Scientist: The starting design is a nanobody against a helix-turn-helix domain-containing protein from Schaedlerella, possibly just one domain of it.

Target: MQALIRKAEMDYCRSVRTLSRTNSRNTLVKRCKNMVYQQLHSRITSKDLAEQLEVSQSYLSRLFVREEGMKLTNYIAHVKIEAAKKKLLYTRDSYEEIAYALGFSTQSHFGQVFKKYAGMTPGQYQKLYRN

Starting nanobody: QVQLQESGGGLVQAGGSLRLSCAASGSGFPMDVMGWYRQAPGKLRELVAAINISGRTAYADSVKGRFTISRDNAKNTVYLQMNSLKAEDTAVYYCNAQRFVGGVLQAYWGQGTQVTVSS

Numbering each chain sequentially, not by an antibody scheme, how does the nanobody sit?

Colleague: Its Val33 in CDR1 and Gln98, Phe100 and Leu105 in CDR3 gather around target Tyr129. In CDR2, Asn52 meets target Lys127 and Leu128, and Ala58 meets target Met120. Framework Leu44 and Leu47 rest against target Asn74 and Gly119, while Asp61 forms a salt bridge with target Lys115. All structures and binding changes here are predictions, not measurements.

Scientist: The first variant has Ala58→Pro, Val104→Asp and Leu105→Asp. Ala58 touches target Met120, Val104 grazes target Tyr90, and Leu105 lies against target Tyr129 while its backbone hydrogen-bonds to Tyr90. What happens?

Colleague: Predicted affinity decreases, and no reliable pose emerges. Charged aspartates may suit those aromatic rings poorly, or proline may strain the backbone.

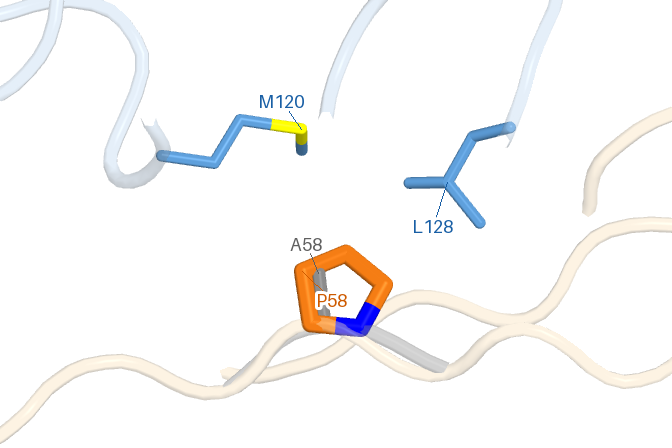
Ala58→Pro on the earlier pose near target Met120 and Leu128, with the old side chain gray, the new orange and target residues blue. Only one of the repeated predictions is pictured each time, with dashes for its possible hydrogen bonds; the text follows the consensus of the predictions, so the two can differ.

Scientist: What about Gln98→Ala, Arg99→Glu, Val104→Ile and Gln106→Tyr? Gln98 touches and hydrogen-bonds to target Tyr129, Val104 grazes target Tyr90, and the others have no lasting contact.

Colleague: They are predicted to be very damaging. The nanobody's placement becomes uncertain, so contacts cannot tell us which change matters.

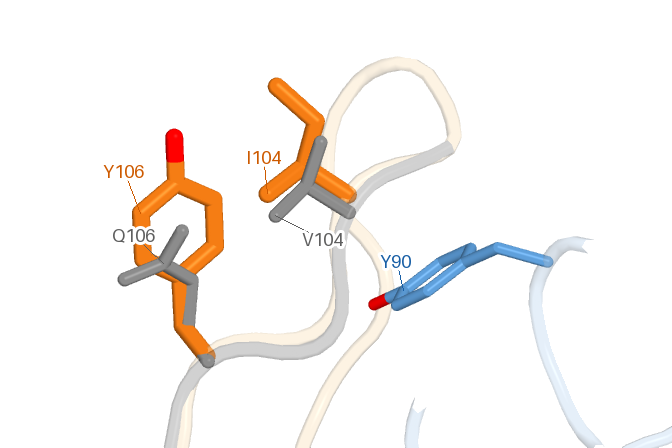
Val104→Ile and Gln106→Tyr on the earlier pose, with target Tyr90.

Scientist: Next come Asn52→Leu, Phe100→His, Gly103→Met and Leu105→Gly. Asn52 hydrogen-bonds to the backbone of target Lys127, Phe100 and Leu105 touch target Tyr129, and Gly103 brushes target Tyr90.

Colleague: This set is expected to reduce affinity greatly, and gives no dependable pose. Leucine cannot make asparagine's hydrogen bond, and glycine leaves no side chain for Tyr129, so both may contribute.

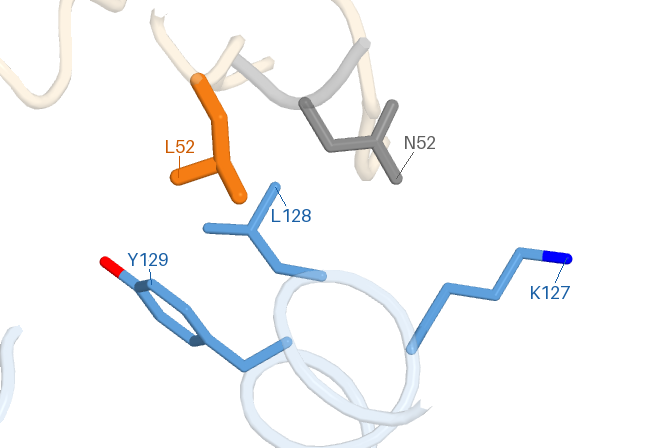
Asn52→Leu beside target Lys127, Leu128 and Tyr129.

Scientist: And Asn52→Tyr, Arg56→Gln, Gly103→Tyr and Val104→Glu? Asn52 makes that same bond, Arg56 skims target Lys127 and Leu128, and the other two skim target Tyr90.

Colleague: Predicted affinity decreases sharply, again without a settled pose. Tyrosine may be too large for asparagine's place near the target backbone, though that change is not isolated.

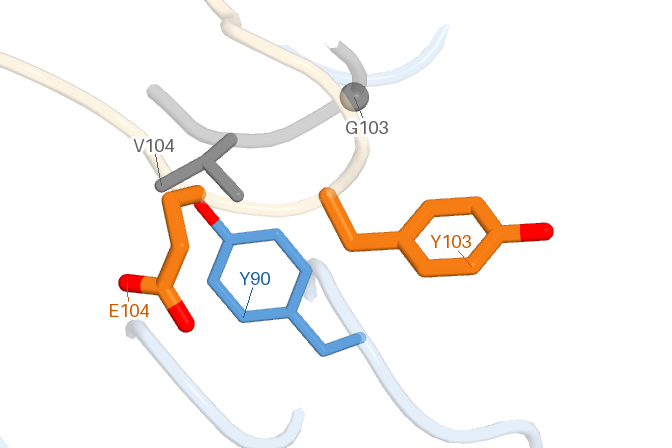
Gly103→Tyr and Val104→Glu on the earlier pose, with target Tyr90.

Scientist: How does Ala50→Asn fare alone? This CDR2 alanine only just reaches target Leu128.

Colleague: It is predicted to be tolerated, with affinity about unchanged, so the start remains the running best. The pose shifts, Asn50 lightly touches target Met120, Leu128 and Tyr129, and binder Phe100 reaches target Leu89. These contacts apparently bring no net benefit.

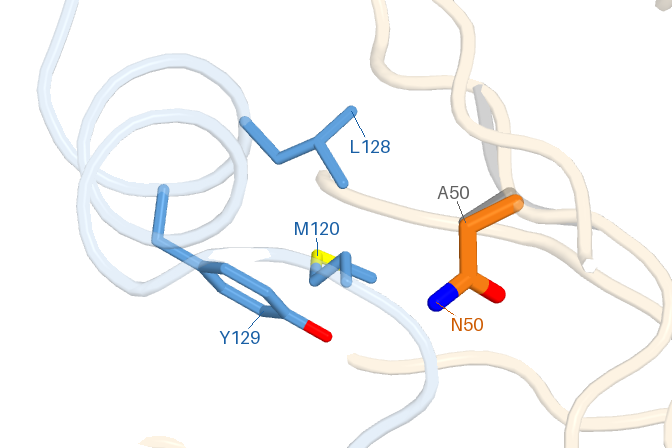
Ala50→Asn with target Met120, Leu128 and Tyr129.

Scientist: What about Phe100→Trp, where the old ring rests against target Tyr129?

Colleague: Predicted affinity increases, making this the running best. In a shifted pose, Trp100 lies against target Leu89, Tyr90 and Asn131 and hydrogen-bonds to the backbone of Tyr129. Binder Arg56 settles onto target Leu128, while binder Gln98 loses its hydrogen bond. Tryptophan offers a broader ring and an NH donor that phenylalanine lacks, which probably outweighs that loss.

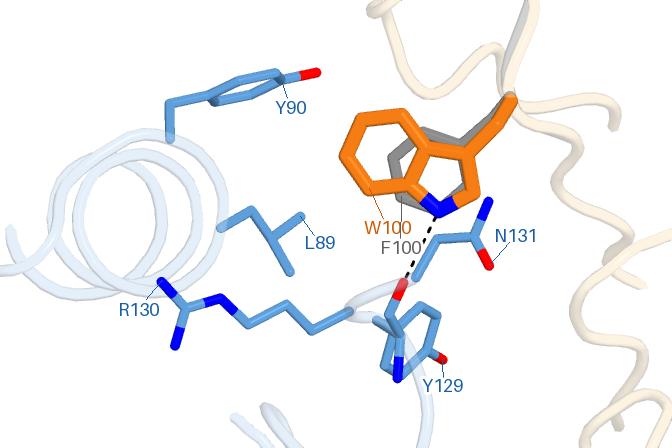
Phe100→Trp with target Leu89, Tyr90, Tyr129, Arg130 and Asn131.

Scientist: On that design, take Gly28→Asp, Phe29→Arg and Gln98→Ser. The two CDR1 residues make no lasting contact, and Gln98 still leans on target Tyr129.

Colleague: The combination is predicted to be advantageous, and all three carry forward. Ser98 scarcely reaches Tyr129, the CDR1 pair still makes no regular contact, and binder Leu47 gains target Met120. A smaller residue at 98 might give the loop room, but its share of the gain is unknown.

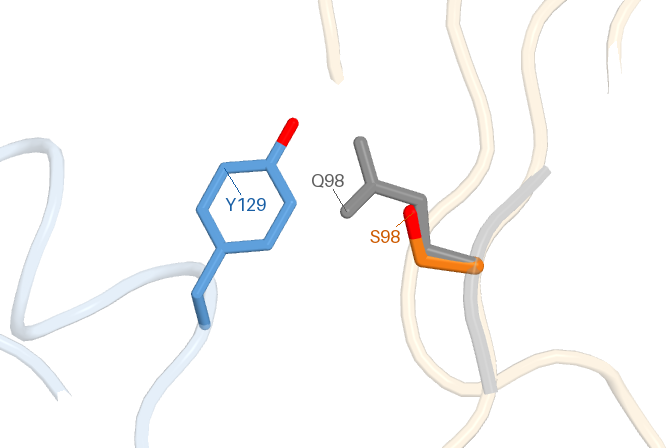
Gln98→Ser beside target Tyr129.

Scientist: Now Ser98→Glu, Arg99→Gly and Trp100→Phe. Ser98 grazes target Tyr129, Arg99 has no regular partner, and Trp100 spans target Leu89, Tyr90 and Asn131.

Colleague: Predicted affinity decreases steeply. Glu98 presses against Tyr129, but Phe100 merely brushes Tyr90 and Tyr129. Binder Leu44, Leu47 and Arg56 also lose target Tyr117, Met120 and Leu128, respectively. Losing tryptophan's reach and hydrogen bond is a likely contributor.

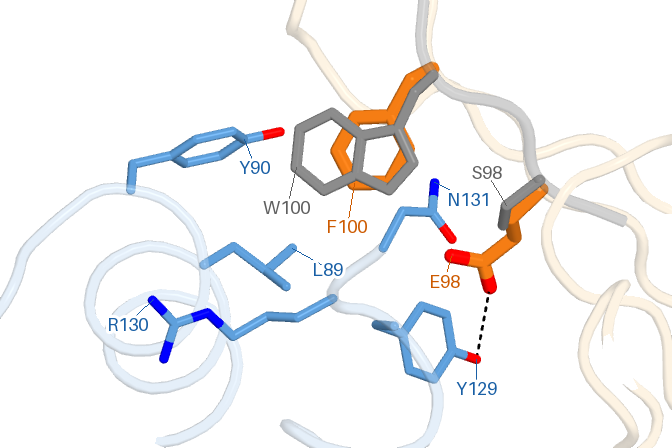
Trp100→Phe and Ser98→Glu with target Leu89, Tyr90, Tyr129 and Asn131.

Scientist: What of Asp32→Asn, Ser54→Gly, Arg99→Gln and Ala107→Ser? They span all three CDRs, and none steadily touches the target.

Colleague: Together they are expected to enhance affinity, and they join the running best. The new residues make no lasting contacts either, and binder Leu44 and Leu47 lose target Tyr117 and Met120. The contacts do not explain this gain.

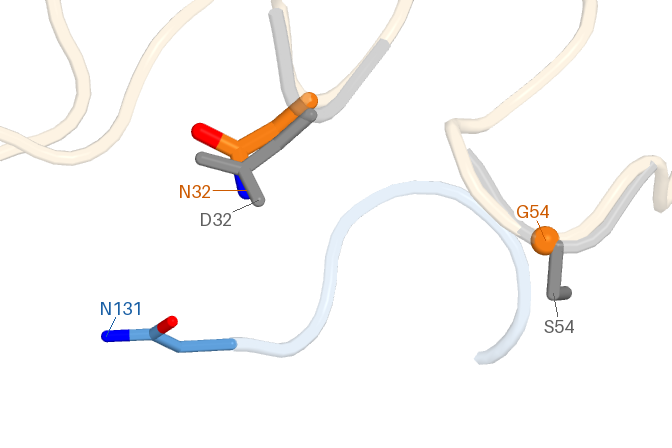
Asp32→Asn and Ser54→Gly, with target Asn131.

Scientist: And Val33→Met alone? The valine sits against target Leu128 and Tyr129.

Colleague: That is predicted to be highly damaging. Methionine touches the same two residues, so the partners alone give no explanation. Perhaps a long, flexible chain fits poorly where compact valine sits.

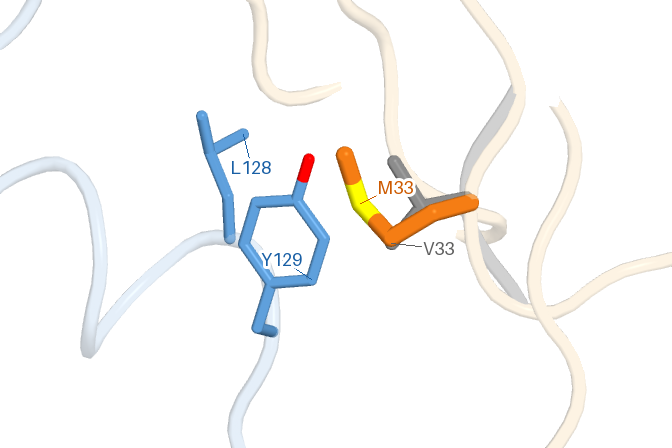
Val33→Met beside target Leu128 and Tyr129, with the old binder overlaid on the new pose.

Scientist: Consider Arg56→Gly, Ala58→Leu and Val104→Thr. Arg56 lies against target Lys127 despite their like charges, Ala58 touches target Met120, and Val104 grazes target Tyr90.

Colleague: Predicted affinity decreases. Gly56 only skims target Leu128, Leu58 and Thr104 keep the old partners, and binder Ser98 closes on target Tyr129. The salt bridge from binder Asp61 to target Lys115 disappears, which may cost more than removing the charge repulsion saves.

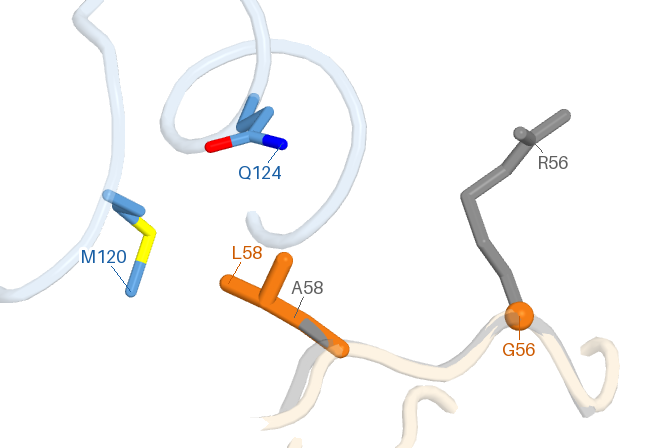
Ala58→Leu and Arg56→Gly with target Met120 and Gln124, shown in the new pose.

Scientist: What about Val33→Phe, Ile51→Leu and Leu105→His? Val33 touches target Leu128 and Tyr129, Ile51 brushes Leu128, and Leu105 contacts Tyr129 and target Tyr90.

Colleague: A large decrease in affinity is predicted, with no trustworthy pose. Phenylalanine may crowd the valine's site, consistent with the methionine result, and histidine may be too polar to replace leucine.

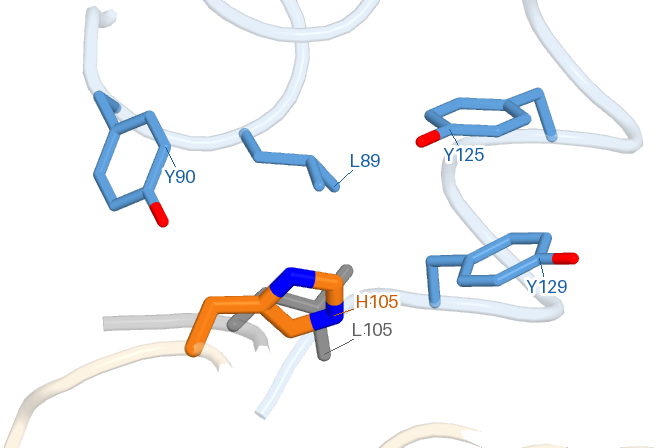
Leu105→His on the earlier pose, with target Leu89, Tyr90, Tyr125 and Tyr129.

Scientist: Next are Arg56→Phe, Asn96→Gly, Gly103→Ser and Leu105→Tyr. Arg56 touches target Lys127, Asn96 and Gly103 graze target Tyr129 and Tyr90 respectively, and Leu105 contacts both tyrosines.

Colleague: They are expected to reduce affinity. Phe56 covers target Gln124, Lys127 and Leu128, and binder Ala50 closes on Leu128. Tyr105 keeps leucine's contacts, adds target Leu89 and hydrogen-bonds to the Tyr129 backbone. However, binder Trp100 loses its own bond to that backbone and its contact with target Asn131. Tyrosine may be competing with tryptophan, so added contacts can come at the expense of better ones.

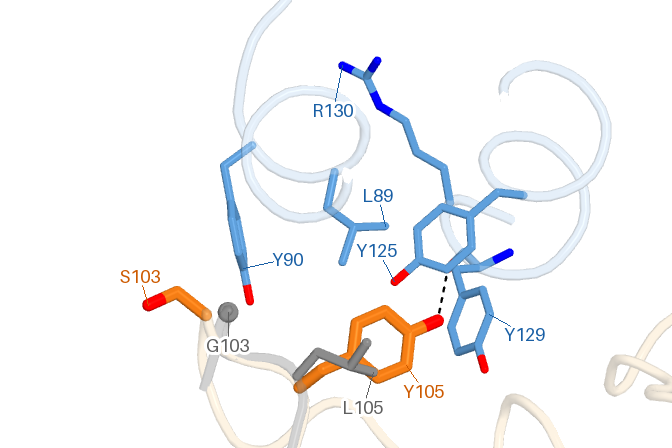
Leu105→Tyr and Gly103→Ser with target Leu89, Tyr90, Tyr125 and Tyr129.

Scientist: What does Trp100→Phe do by itself? The tryptophan touches target Leu89, Tyr90 and Asn131 and bonds to the Tyr129 backbone.

Colleague: It is predicted to be damaging. Phe100 hardly reaches Tyr129, although binder Leu105 picks up Leu89. This single change supports the inference that tryptophan's larger ring and hydrogen bond matter.

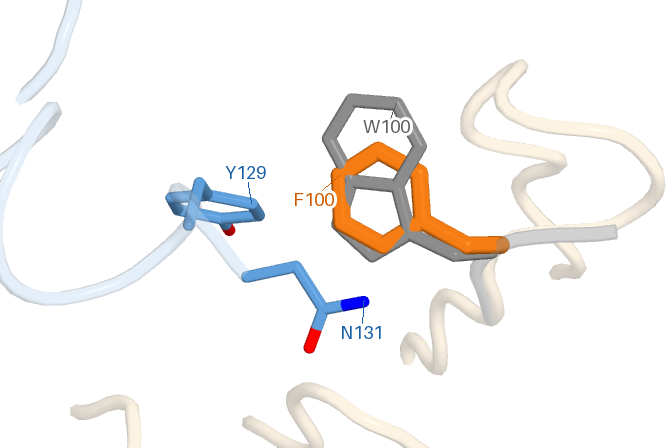
Trp100→Phe with target Tyr129 and Asn131, shown in the new pose.

Scientist: And Val33→Ile, at the position against target Leu128 and Tyr129?

Colleague: Predicted affinity decreases, though less than with methionine. Isoleucine keeps both partners, and binder Leu44 regains target Tyr117. Those contacts don't account for the loss, but the site may be too snug for even one extra carbon.

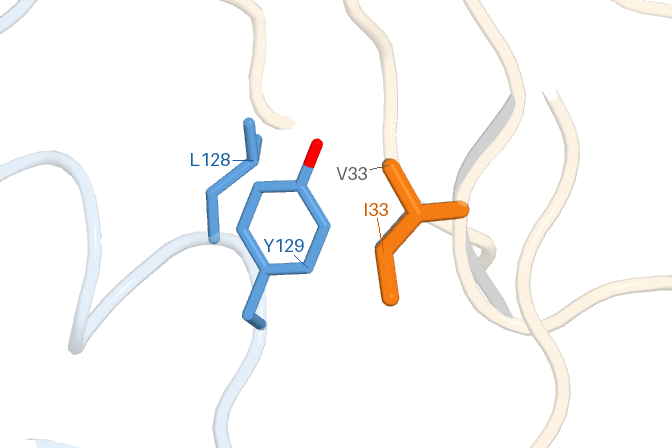
Val33→Ile beside target Leu128 and Tyr129, shown in the new pose.

Scientist: How about Arg29→Phe, Ile53→Leu, Ser98→Gln and Trp100→Pro? The first two lack regular partners, Ser98 grazes target Tyr129, and Trp100 holds its patch around target Tyr90.

Colleague: This variant is expected to reduce affinity greatly. Gln98 rests against Tyr129 again, but Phe29, Leu53 and Pro100 make no lasting contact. Proline has neither the aromatic surface nor the donor of tryptophan, which plausibly explains much of the loss.

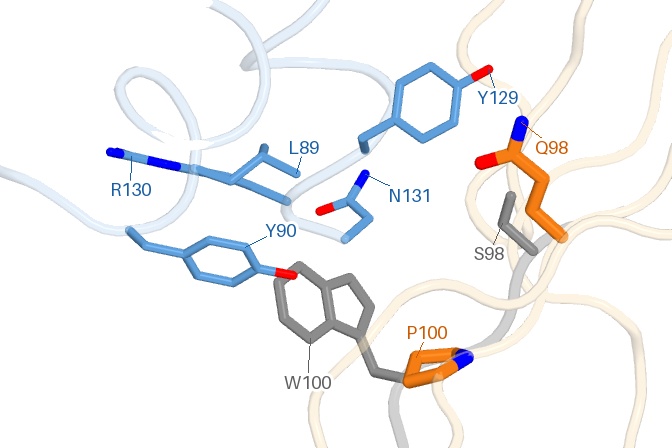
Trp100→Pro and Ser98→Gln with target Leu89, Tyr90, Tyr129 and Asn131.

Scientist: Take Arg56→Glu, Ser98→Met, Trp100→Arg and Gly103→Tyr. Arg56 adjoins target Lys127, Ser98 and Gly103 skim target Tyr129 and Tyr90, and Trp100 covers the same patch.

Colleague: Predicted affinity decreases sharply. Glu56 touches Lys127, Met98 meets Tyr129 and Tyr103 grazes Tyr90, while Arg100 only brushes target Tyr129, Arg130 and Asn131. Any better charge match at 56 seems unable to offset losing the tryptophan.

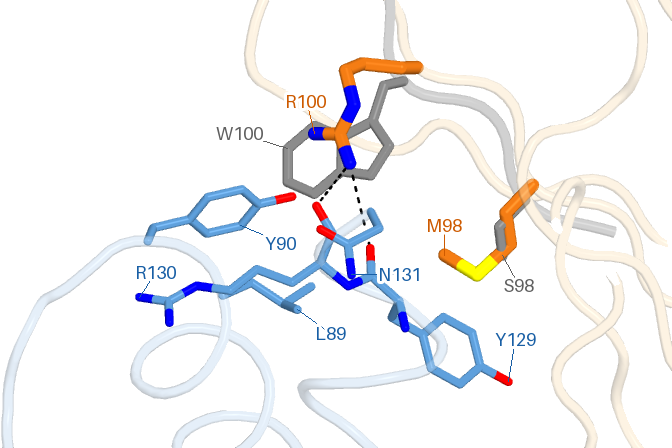
Trp100→Arg and Ser98→Met with target Leu89, Tyr90, Tyr129, Arg130 and Asn131.

Scientist: What about Asn52→Lys, Asn96→Lys, Ser98→Met and Leu105→Trp? Asn52 now hydrogen-bonds to the backbones of target Lys127 and Leu128. Asn96 and Ser98 graze target Tyr129, and Leu105 lies against it.

Colleague: They are predicted to be severely damaging, and no convincing pose remains. Every replacement is larger, so crowding is plausible, as is the loss of asparagine's bonds.

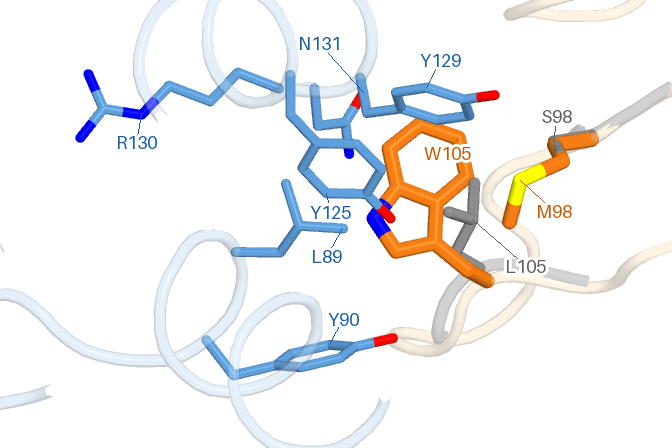
Leu105→Trp and Ser98→Met on the earlier pose, with target Leu89, Tyr90, Tyr125 and Tyr129.

Scientist: Which design is best overall?

Colleague: The one carrying Gly28→Asp, Phe29→Arg, Asp32→Asn, Ser54→Gly, Gln98→Ser, Arg99→Gln, Phe100→Trp and Ala107→Ser. Its predicted binding is far better than the start's, and its interface is modelled with confidence.

Final nanobody: QVQLQESGGGLVQAGGSLRLSCAASGSDRPMNVMGWYRQAPGKLRELVAAINIGGRTAYADSVKGRFTISRDNAKNTVYLQMNSLKAEDTAVYYCNASQWVGGVLQSYWGQGTQVTVSS

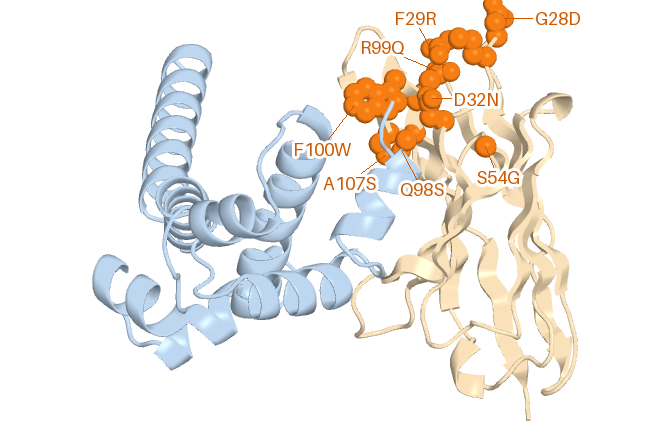
The final complex, with the target pale blue, the binder pale orange and side chains that differ from the start as orange spheres.

Scientist: So what does this target want from a binder?

Colleague: The predictions favor a close fit around target Leu128 and Tyr129, extending to Leu89 and Tyr90. Single changes give the clearest guidance: tryptophan at binder position 100, for broad contact plus a hydrogen bond to the target backbone, and compact valine at 33. Combined changes suggest, less firmly, keeping small, polar Asn52 for its bonds to the backbone, aliphatic Leu105 against Tyr129, small Ala58 by target Met120, and acidic Asp61 opposite target Lys115. The predictions disfavor enlarging position 33, replacing Trp100, and adding bulky neighbors that may take over its contacts.